The target was an HTH araC/xylS-type domain-containing protein from Actinomycetes.

Target sequence: MQLLLTEVLRLHLDTAPAAGHGWLTALRDPVLGPALEQLHSAPDRKWTVAELASAAAVSRSVIDERFRTVLGRSSIRYLHDWRMHIAQNLLASTSLPIGSVARRVGYDSEEAFSRAFKRAFGEAPSLWRSTGSADAAGLRTAARRR

Starting binder sequence: SEDEAIVERGVQMAKMVFYFGMMDIQEGNVDPKDDEAVAALLKEVKELLEELRVKYAEKIKDNPEAVEELRERIEEHYEQFKAYIEAKRQ

Predicted starting complex, target first:
Amino acid sequence: MQLLLTEVLRLHLDTAPAAGHGWLTALRDPVLGPALEQLHSAPDRKWTVAELASAAAVSRSVIDERFRTVLGRSSIRYLHDWRMHIAQNLLASTSLPIGSVARRVGYDSEEAFSRAFKRAFGEAPSLWRSTGSADAAGLRTAARRR
Amino acid sequence: SEDEAIVERGVQMAKMVFYFGMMDIQEGNVDPKDDEAVAALLKEVKELLEELRVKYAEKIKDNPEAVEELRERIEEHYEQFKAYIEAKRQ
Repeated sequence: MQLLLTEVLRLHLDTAPAAGHGWLTALRDPVLGPALEQLHSAPDRKWTVAELASAAAVSRSVIDERFRTVLGRSSIRYLHDWRMHIAQNLLASTSLPIGSVARRVGYDSEEAFSRAFKRAFGEAPSLWRSTGSADAAGLRTAARRR
Repeated sequence: SEDEAIVERGVQMAKMVFYFGMMDIQEGNVDPKDDEAVAALLKEVKELLEELRVKYAEKIKDNPEAVEELRERIEEHYEQFKAYIEAKRQ
């Protein structure tokens, strides 16, 4: 039987160990933390590996190896994935035209954005927005506060 | 204002915490129907968000309205993350 989330918190909060692995550990990583802060503060910026390395005060090869070791992907692949996530949130929470969403996540071309989005999520952005896929993914409530 | 920019940066970091918690669920590191795993995930997210709140509030000098705005918006992200998990438990 599945408990309500409030009951889970009440029953487990004082005794639950923190999650010790996975994505959340990257936020405490002394190299990745500063780089992630930069990426997430300006997702539309054309970030380079050199800029991320500078933010973390390490070489480009060190930043790339740290991204691969901790997040399982290069810094540039991570930025791509993050931009696609932001795009989903914008599609779910706003009525911005697809071209405007593309620009907000750093694409100069709506066509390039649409191909990347479809590759990441299986549907073109306009179809994804119109079919209720955002609601099924649980993103609409999470993105409304923009 | 500089304080508003600090609040926005703190909120962007809270959105990142949400995303990383979501990725832990989507990649199978946390089963959203496993009560103990969910409790551990929520505890870590809450702790990270509290650390962000403190860090960014310390950057705001003598502006209690901005500190309260930061606190409120970060708490909203925690509530949104709980709602996300509940949707995945359905």

All structures and binding outcomes described here were computed predictions, not measurements.

## Trial 1

The starting binder received Met16→Phe/Glu44→Met/Arg89→Ile. Met16 had packed against target Leu27, Leu36 and His40, Glu44 had formed a salt bridge with target Arg28, and Arg89 had hydrogen-bonded to target Gln2 and Leu3. The mutations left a much weaker predicted binder. Phe16 kept the same neighbours, but Met44 retained only packing on target Leu24, Ile89 made no stable contact, and the binder shifted. Losing these polar links may have been costly.

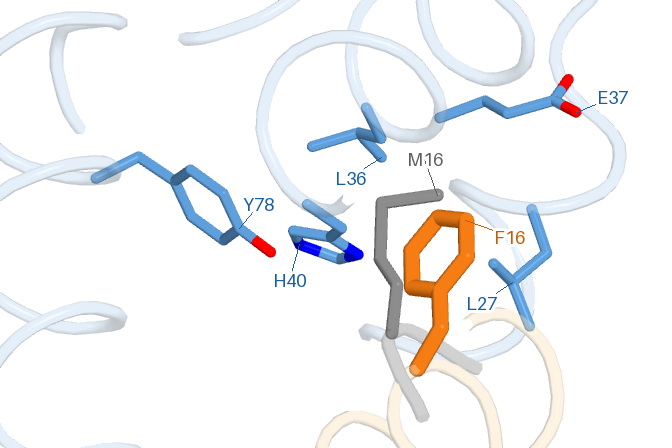
Met16→Phe (old side chain gray, new orange) beside target Leu27, Leu36 and His40 (blue). These views use one predicted model apiece and draw its polar contacts as dashes; the description keeps to bonds found in a majority of the models.

## Trial 2

Lys15→Asp/Met16→Phe/Gly21→Phe was also made in the starting design. Lys15 had lain near the like-charged target Arg146, Met16 against target Leu27, Leu36 and His40, and Gly21 at the edge of target Leu24. The variant behaved as a compromised binder in the prediction. Asp15 only grazed target Trp82, both phenylalanines kept their predecessors' partners, and the binder again moved. Phe16, shared with trial 1, may have been too rigid for its site.

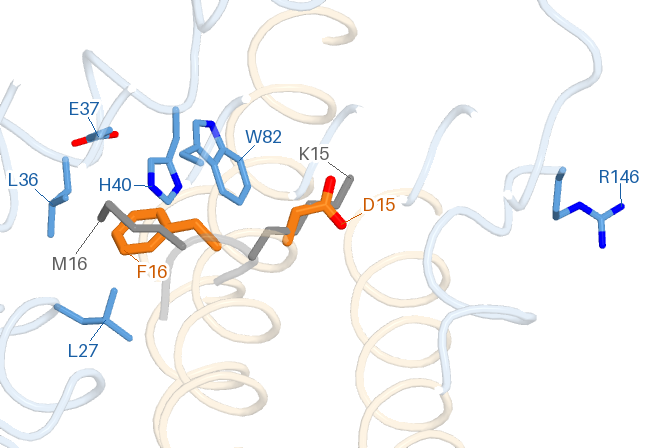
Met16→Phe and Lys15→Asp with target Leu27, Leu36, His40, Trp82 and Arg146.

## Trial 3

Gln12→Asn/Leu42→Ile altered a residue that brushed target His40 and another that rested on target Leu5 and Leu9. With these mutations, predicted affinity stayed about where it was. Asn12 packed against target Pro43, and Ile42 kept only Leu9. These conservative exchanges appeared to be tolerated, and the starting design was retained.

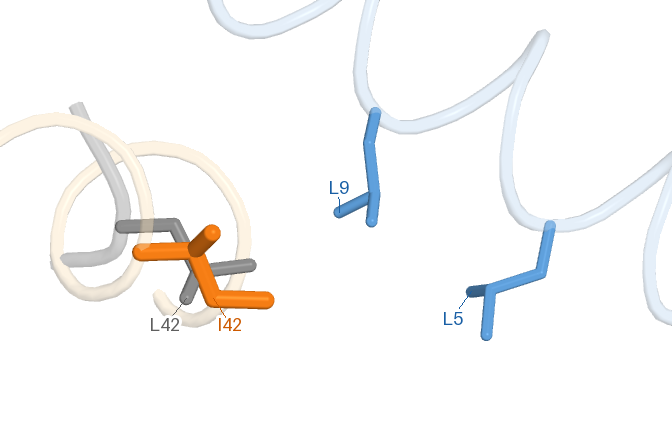
Leu42→Ile beside target Leu5 and Leu9.

## Trial 4

Phe20→Met/Asp24→Ala changed the first helix. Phe20 had sat among target Trp23, Leu24, Ala26, Leu27, Leu36 and Tyr78, and Asp24 had hydrogen-bonded to the backbone of target Trp23 and Leu24. For this variant, predicted affinity rose, and it became the best design so far. Met20 kept the old partners except Ala26, Ala24 made no lasting contact, and the binder resettled with its Glu44 hydrogen-bonded to target His21. Flexible methionine may have fitted the hydrophobic patch better, or removing aspartate may have avoided the cost of burying a charge.

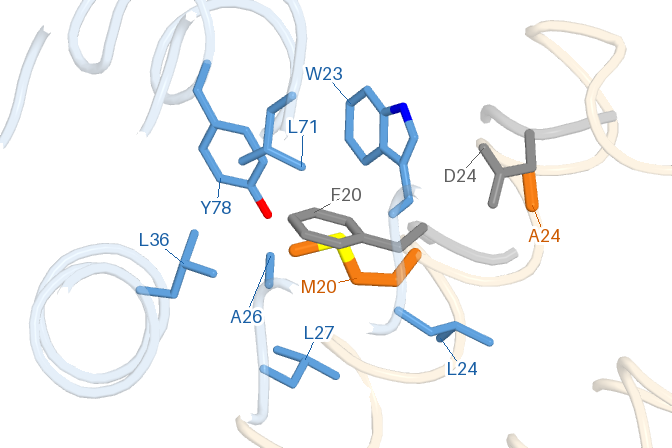
Phe20→Met and Asp24→Ala with target Trp23, Leu24, Leu27, Leu36 and Tyr78.

## Trial 5

Glu36→Ile/Glu51→Tyr replaced a glutamate that skimmed target Ala16 and one that formed a salt bridge with target Arg28. Placed in the best design so far, the pair shifted predicted binding unfavorably. Ile36 found no stable partner, Tyr51 packed against Arg28, and binder Glu44 lost target His21. Packing alone probably did not make up for the lost charge pair.

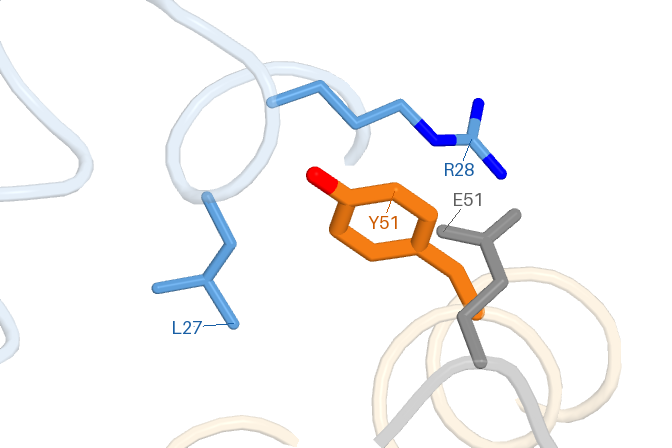
Glu51→Tyr beside target Leu27 and Arg28.

## Trial 6

The next mutations were Arg9→Lys/Tyr19→Val/Glu51→Thr. Arg9 had contacted target Ser41, Tyr19 had nestled among target His40, Tyr78, Trp82 and His85, and Glu51 had paired with target Arg28. The changes left the binder far weaker by prediction. Lys9 scarcely reached Ser41, Thr51 met target Val8, and Val19 exchanged His40 and Tyr78 for target Ile86 and Asn89. As the binder shifted, its Met16 left target Leu27 and Leu36. Valine was probably too small for the aromatic cluster, and the lost salt bridge may have added to the effect.

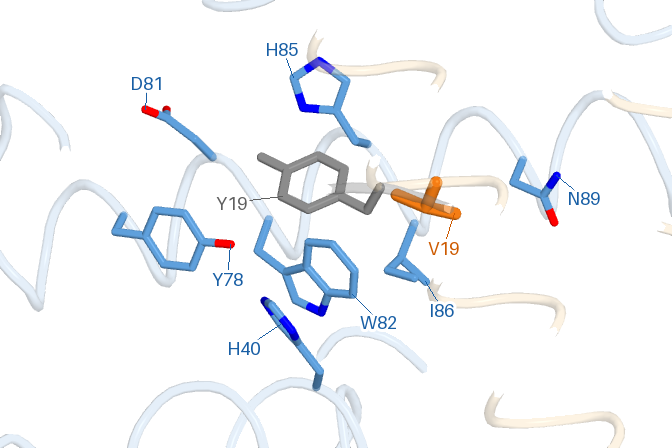
Tyr19→Val with target His40, Tyr78, Trp82, His85, Ile86 and Asn89.

## Trial 7

In Val17→Trp/Glu36→Leu, the valine had packed against target Leu27 and the glutamate had lightly touched target Ala16. The variant behaved as a severely compromised binder in the model. Trp17 still met Leu27 and Leu36 reached target Leu9, but binder Tyr19 slid off target Tyr78 and His85, and binder Met20 left target Leu24. The large indole may have pushed the first helix out of position.

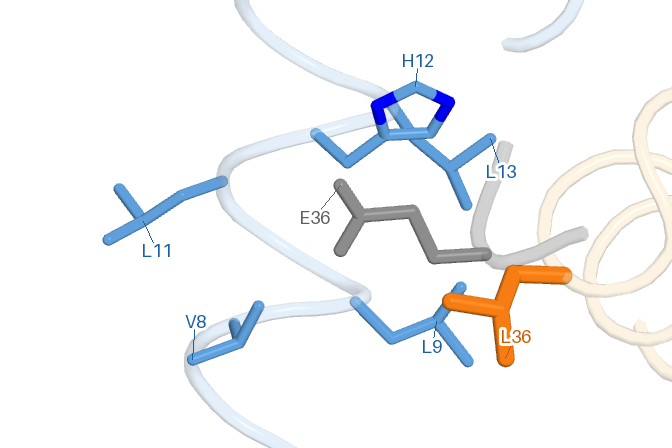
Glu36→Leu near target Val8, Leu9 and His12.

## Trial 8

Lys15→Glu/Met23→Phe/Glu76→Lys was tested next. Lys15 had grazed target Trp82, Met23 had rested on target Trp23, and Glu76 had lacked a stable partner. With these mutations, predicted affinity fell sharply. Glu15 packed against Trp82, Phe23 remained on Trp23, and Lys76 stayed free, while the binder moved and its Met20 lost target Leu24. A rigid ring at position 23 may have prevented close seating, although the charge reversals could also have contributed.

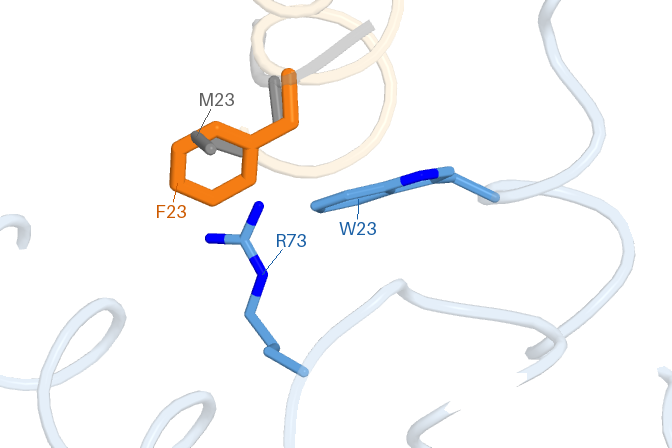
Met23→Phe beside target Trp23 and Arg73.

## Trial 9

Met20→Tyr/Ala40→Leu changed the methionine lying among target Trp23, Leu24, Leu27, Leu36 and Tyr78, along with an alanine that made no stable contact. For this variant, predicted affinity dropped far below that of the best design so far. Tyr20 hydrogen-bonded to Tyr78 and gained target Ala26 but lost Leu36, while Leu40 found no partner. Hydrogen bonds also appeared elsewhere, so the contacts did not readily explain the decline. As trial 4 had hinted, this patch may have suited methionine better than a ring.

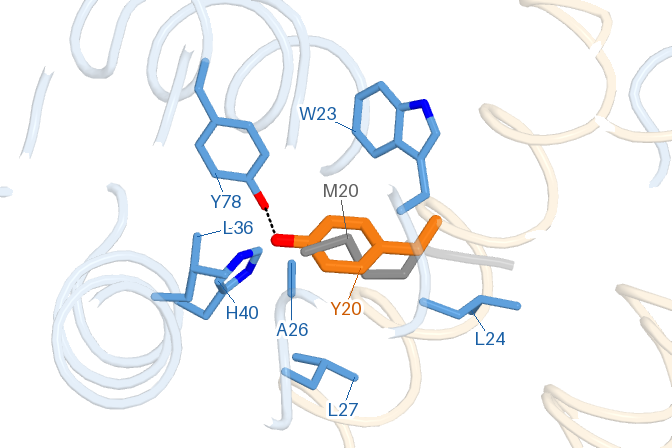
Met20→Tyr among target Trp23, Leu24, Ala26, Leu27, Leu36 and Tyr78.

## Trial 10

Lys15→Arg/Ala83→Leu altered residues in marginal contact with target Trp82 and Thr141, respectively. The pair left predicted binding essentially unchanged and was not kept. Arg15 brushed target Trp82 and Arg146, and Leu83 still only skimmed Thr141. Both side chains probably remained too peripheral to matter.

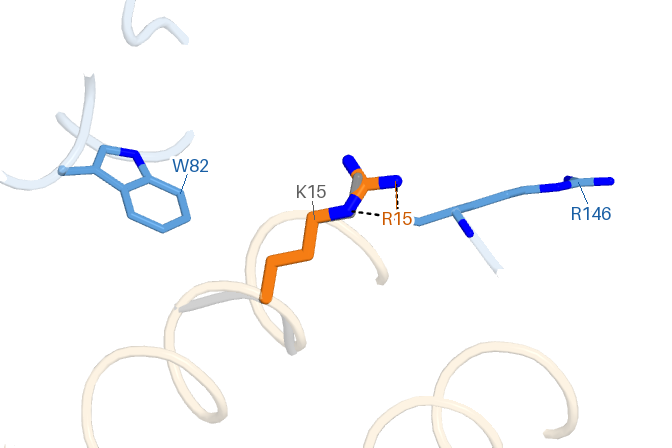
Lys15→Arg near target Trp82 and Arg146.

## Trial 11

In Met13→Ala/Ala40→Ser, the methionine had packed against target Glu37 and His40, and the alanine had had no regular partner. The mutations left a weaker predicted binder. Ala13 no longer engaged the target, whereas Ser40 hydrogen-bonded to target His21. The lost packing was a plausible cause, although the serine could not be excluded.

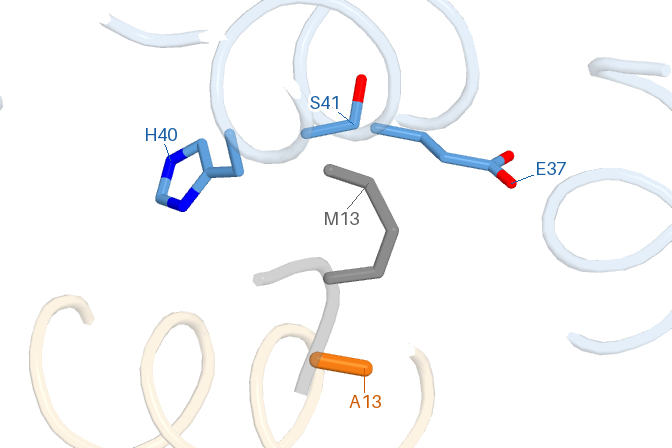
Met13→Ala with target Glu37, His40 and Ser41.

## Trial 12

Lys15→Leu/Ala40→Ser combined the same change at the unengaged Ala40 with replacement of the lysine bordering target Trp82. This variant was predicted to behave as a poorer binder. Leu15 packed against Trp82, Ser40 again bonded to target His21, and binder Asn29 also reached His21. The added contacts did not explain the result, but Ser40 was shared with trial 11 and may have carried a cost, since serine favors helices less than alanine does.

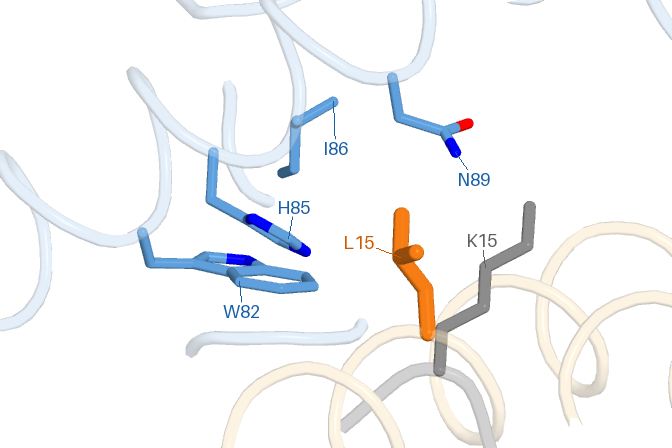
Lys15→Leu near target Trp82, His85, Ile86 and Asn89.

## Trial 13

Gln12→Lys/Met22→Phe/Ala87→Phe was then introduced. Gln12 had brushed target His40, Met22 had packed against target His85, and Ala87 had just reached target Gly138. With these mutations, predicted affinity rose, giving a new best design so far. Lys12 hydrogen-bonded to the backbone of target Ser41, Phe22 kept His85, and Phe87 spread over target Asp135, Ala136, Gly138 and Thr141. Longer side chains apparently turned marginal contacts into useful ones, though no mutation could be credited individually.

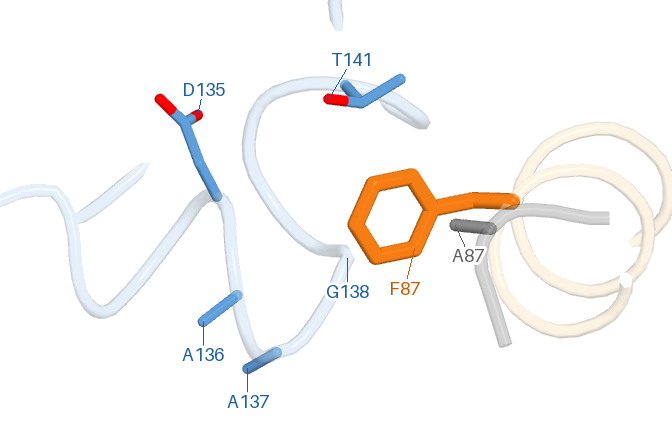
Ala87→Phe against target Asp135, Ala136, Gly138 and Thr141.

## Trial 14

Met23→Phe/Ala37→Asn changed the methionine on target Trp23 and an alanine without a stable target contact. For this variant, predicted affinity fell steeply. No reliable binding arrangement emerged, so new contacts could not be assigned. Together with trial 8, this suggested that phenylalanine was poorly suited to position 23, although Asn37 might also have destabilized the second helix.

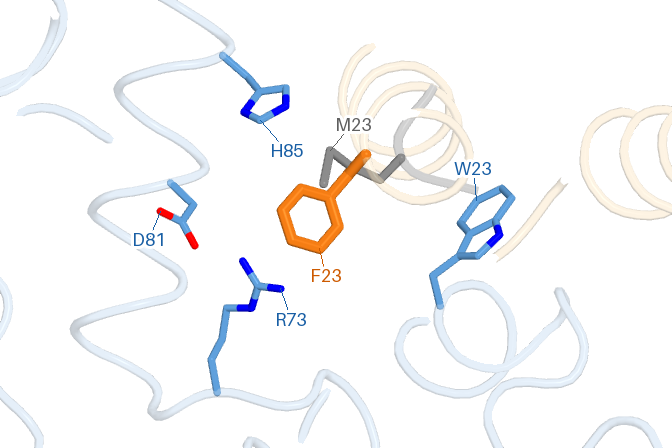
Met23→Phe with target Trp23, Arg73, Asp81 and His85.

## Trial 15

Before Met16→Asn/Phe22→Leu/Glu76→Ile, Met16 had contacted target Leu27, Leu36, Glu37 and His40, Phe22 had rested on target His85, and Glu76 had formed a salt bridge with target Arg146. In the best design so far, the mutations left predicted binding about where it was, and they were not carried forward. The binder shifted, with Asn16 hydrogen-bonding to the His40 backbone, Leu22 meeting target Leu139, and Ile76 packing against Arg146. These contacts and a new salt bridge between binder Arg9 and target Glu37 may have offset the losses.

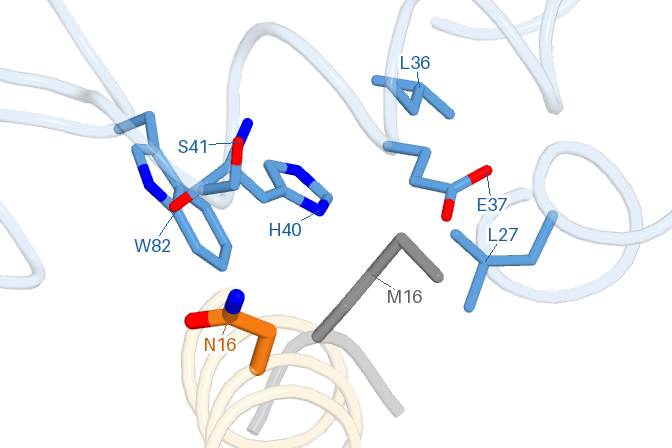
Met16→Asn with target Leu27, Leu36, Glu37, His40 and Trp82.

## Trial 16

Glu47→Lys/Leu52→Arg altered second-helix residues that had made no stable target contact. The pair left a stronger predicted binder, which became the best design so far. Lys47 lay near the like-charged target Arg28, and Arg52 only grazed target Leu27 and Glu37, so direct contacts explained little. Elsewhere, binder Glu44 regained its salt bridge with Arg28 and binder Gln80 packed against target Ala142. The benefit may therefore have been indirect.

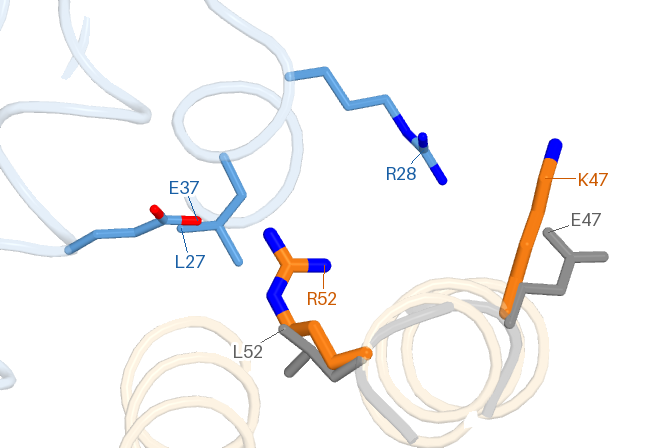
Glu47→Lys and Leu52→Arg near target Leu27, Arg28 and Glu37.

## Trial 17

In Val17→Ile/Tyr19→Arg, Val17 had contacted target Leu27, while Tyr19 had packed among target His40, Tyr78, Trp82 and His85 and hydrogen-bonded to the Trp82 backbone. The variant behaved as a far poorer binder in the prediction. Ile17 added target Trp23, but Arg19 kept only Trp82 from the cluster and bonded to target Asn89. The binder moved, drawing its Met13 off target Glu37 and His40. Arginine probably could not replace the ring, and extra bulk at position 17 may also have interfered.

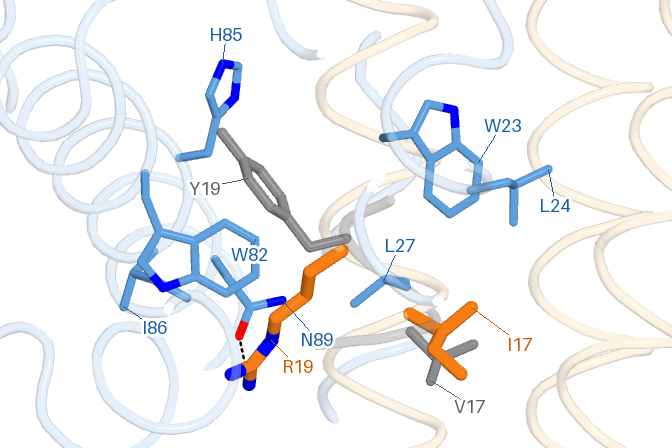
Tyr19→Arg and Val17→Ile with target Trp23, Leu27, Trp82, His85 and Asn89.

## Trial 18

Tyr19→Ala/Glu27→Ala/Tyr84→Lys replaced the same tyrosine, a glutamate that packed against target Trp23 and paired with target Arg73, and a tyrosine skimming target Ala137 and Gly138. With these mutations, predicted affinity fell markedly. Ala19 retained only target Trp82 and His85, Ala27 lost contact, and Lys84 met target Leu139. The binder shifted, as it had with every replacement of Tyr19, suggesting that this ring anchored the first helix. The broken salt bridge may also have mattered.

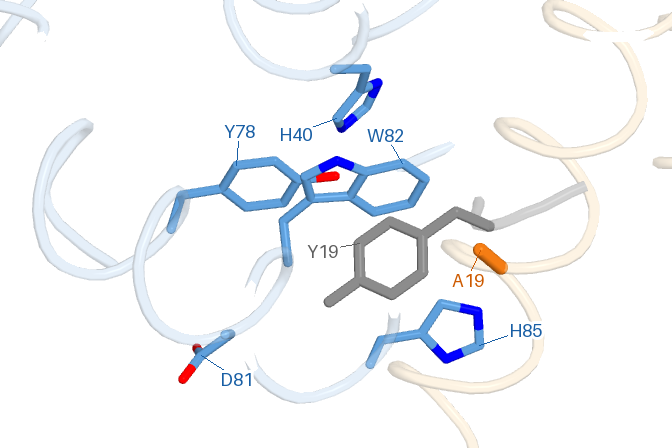
Tyr19→Ala among target His40, Tyr78, Trp82 and His85.

## Final design and target preferences

The best design overall came from trial 16 and carried Gln12→Lys/Phe20→Met/Met22→Phe/Asp24→Ala/Glu47→Lys/Leu52→Arg/Ala87→Phe. Its interface was modelled with confidence, and it was predicted to bind far better than the starting design.

Final binder sequence: SEDEAIVERGVKMAKMVFYMGFMAIQEGNVDPKDDEAVAALLKEVKKLLEERRVKYAEKIKDNPEAVEELRERIEEHYEQFKAYIEFKRQ

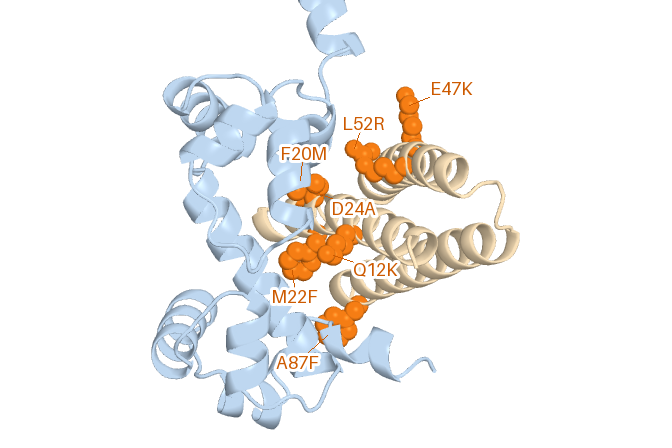
The final complex, with the target pale blue, the binder pale orange and side chains differing from the start as orange spheres.

Because mutations were always combined, preferences at single positions remained inferences. The predictions favored a first helix with tyrosine at position 19, among target His40, Tyr78, Trp82 and His85, and flexible methionines at 20 and 23 against the hydrophobic surface around target Trp23. Compact Val17 on target Leu27 and the longer Met13 on target Glu37 and His40 supported this core. Position 16 accommodated methionine or, in a shifted arrangement, asparagine.

Around the core, the favored design placed acidic residues opposite target arginines, Glu27 at Arg73 and Glu44 and Glu51 at Arg28, and packed aliphatic Leu41, Val45 and Leu48 against target Leu24. Lys12 reached the backbone of target Ser41, and Phe87 covered the small residues from target Asp135 to Gly138.

The predictions disfavored variants that replaced Tyr19, put aromatic rings at binder positions 16, 17, 20 or 23, shortened Met13, altered Ala40, or broke the salt bridges to target Arg28. Added contacts or hydrogen bonds alone did not reliably improve predicted binding.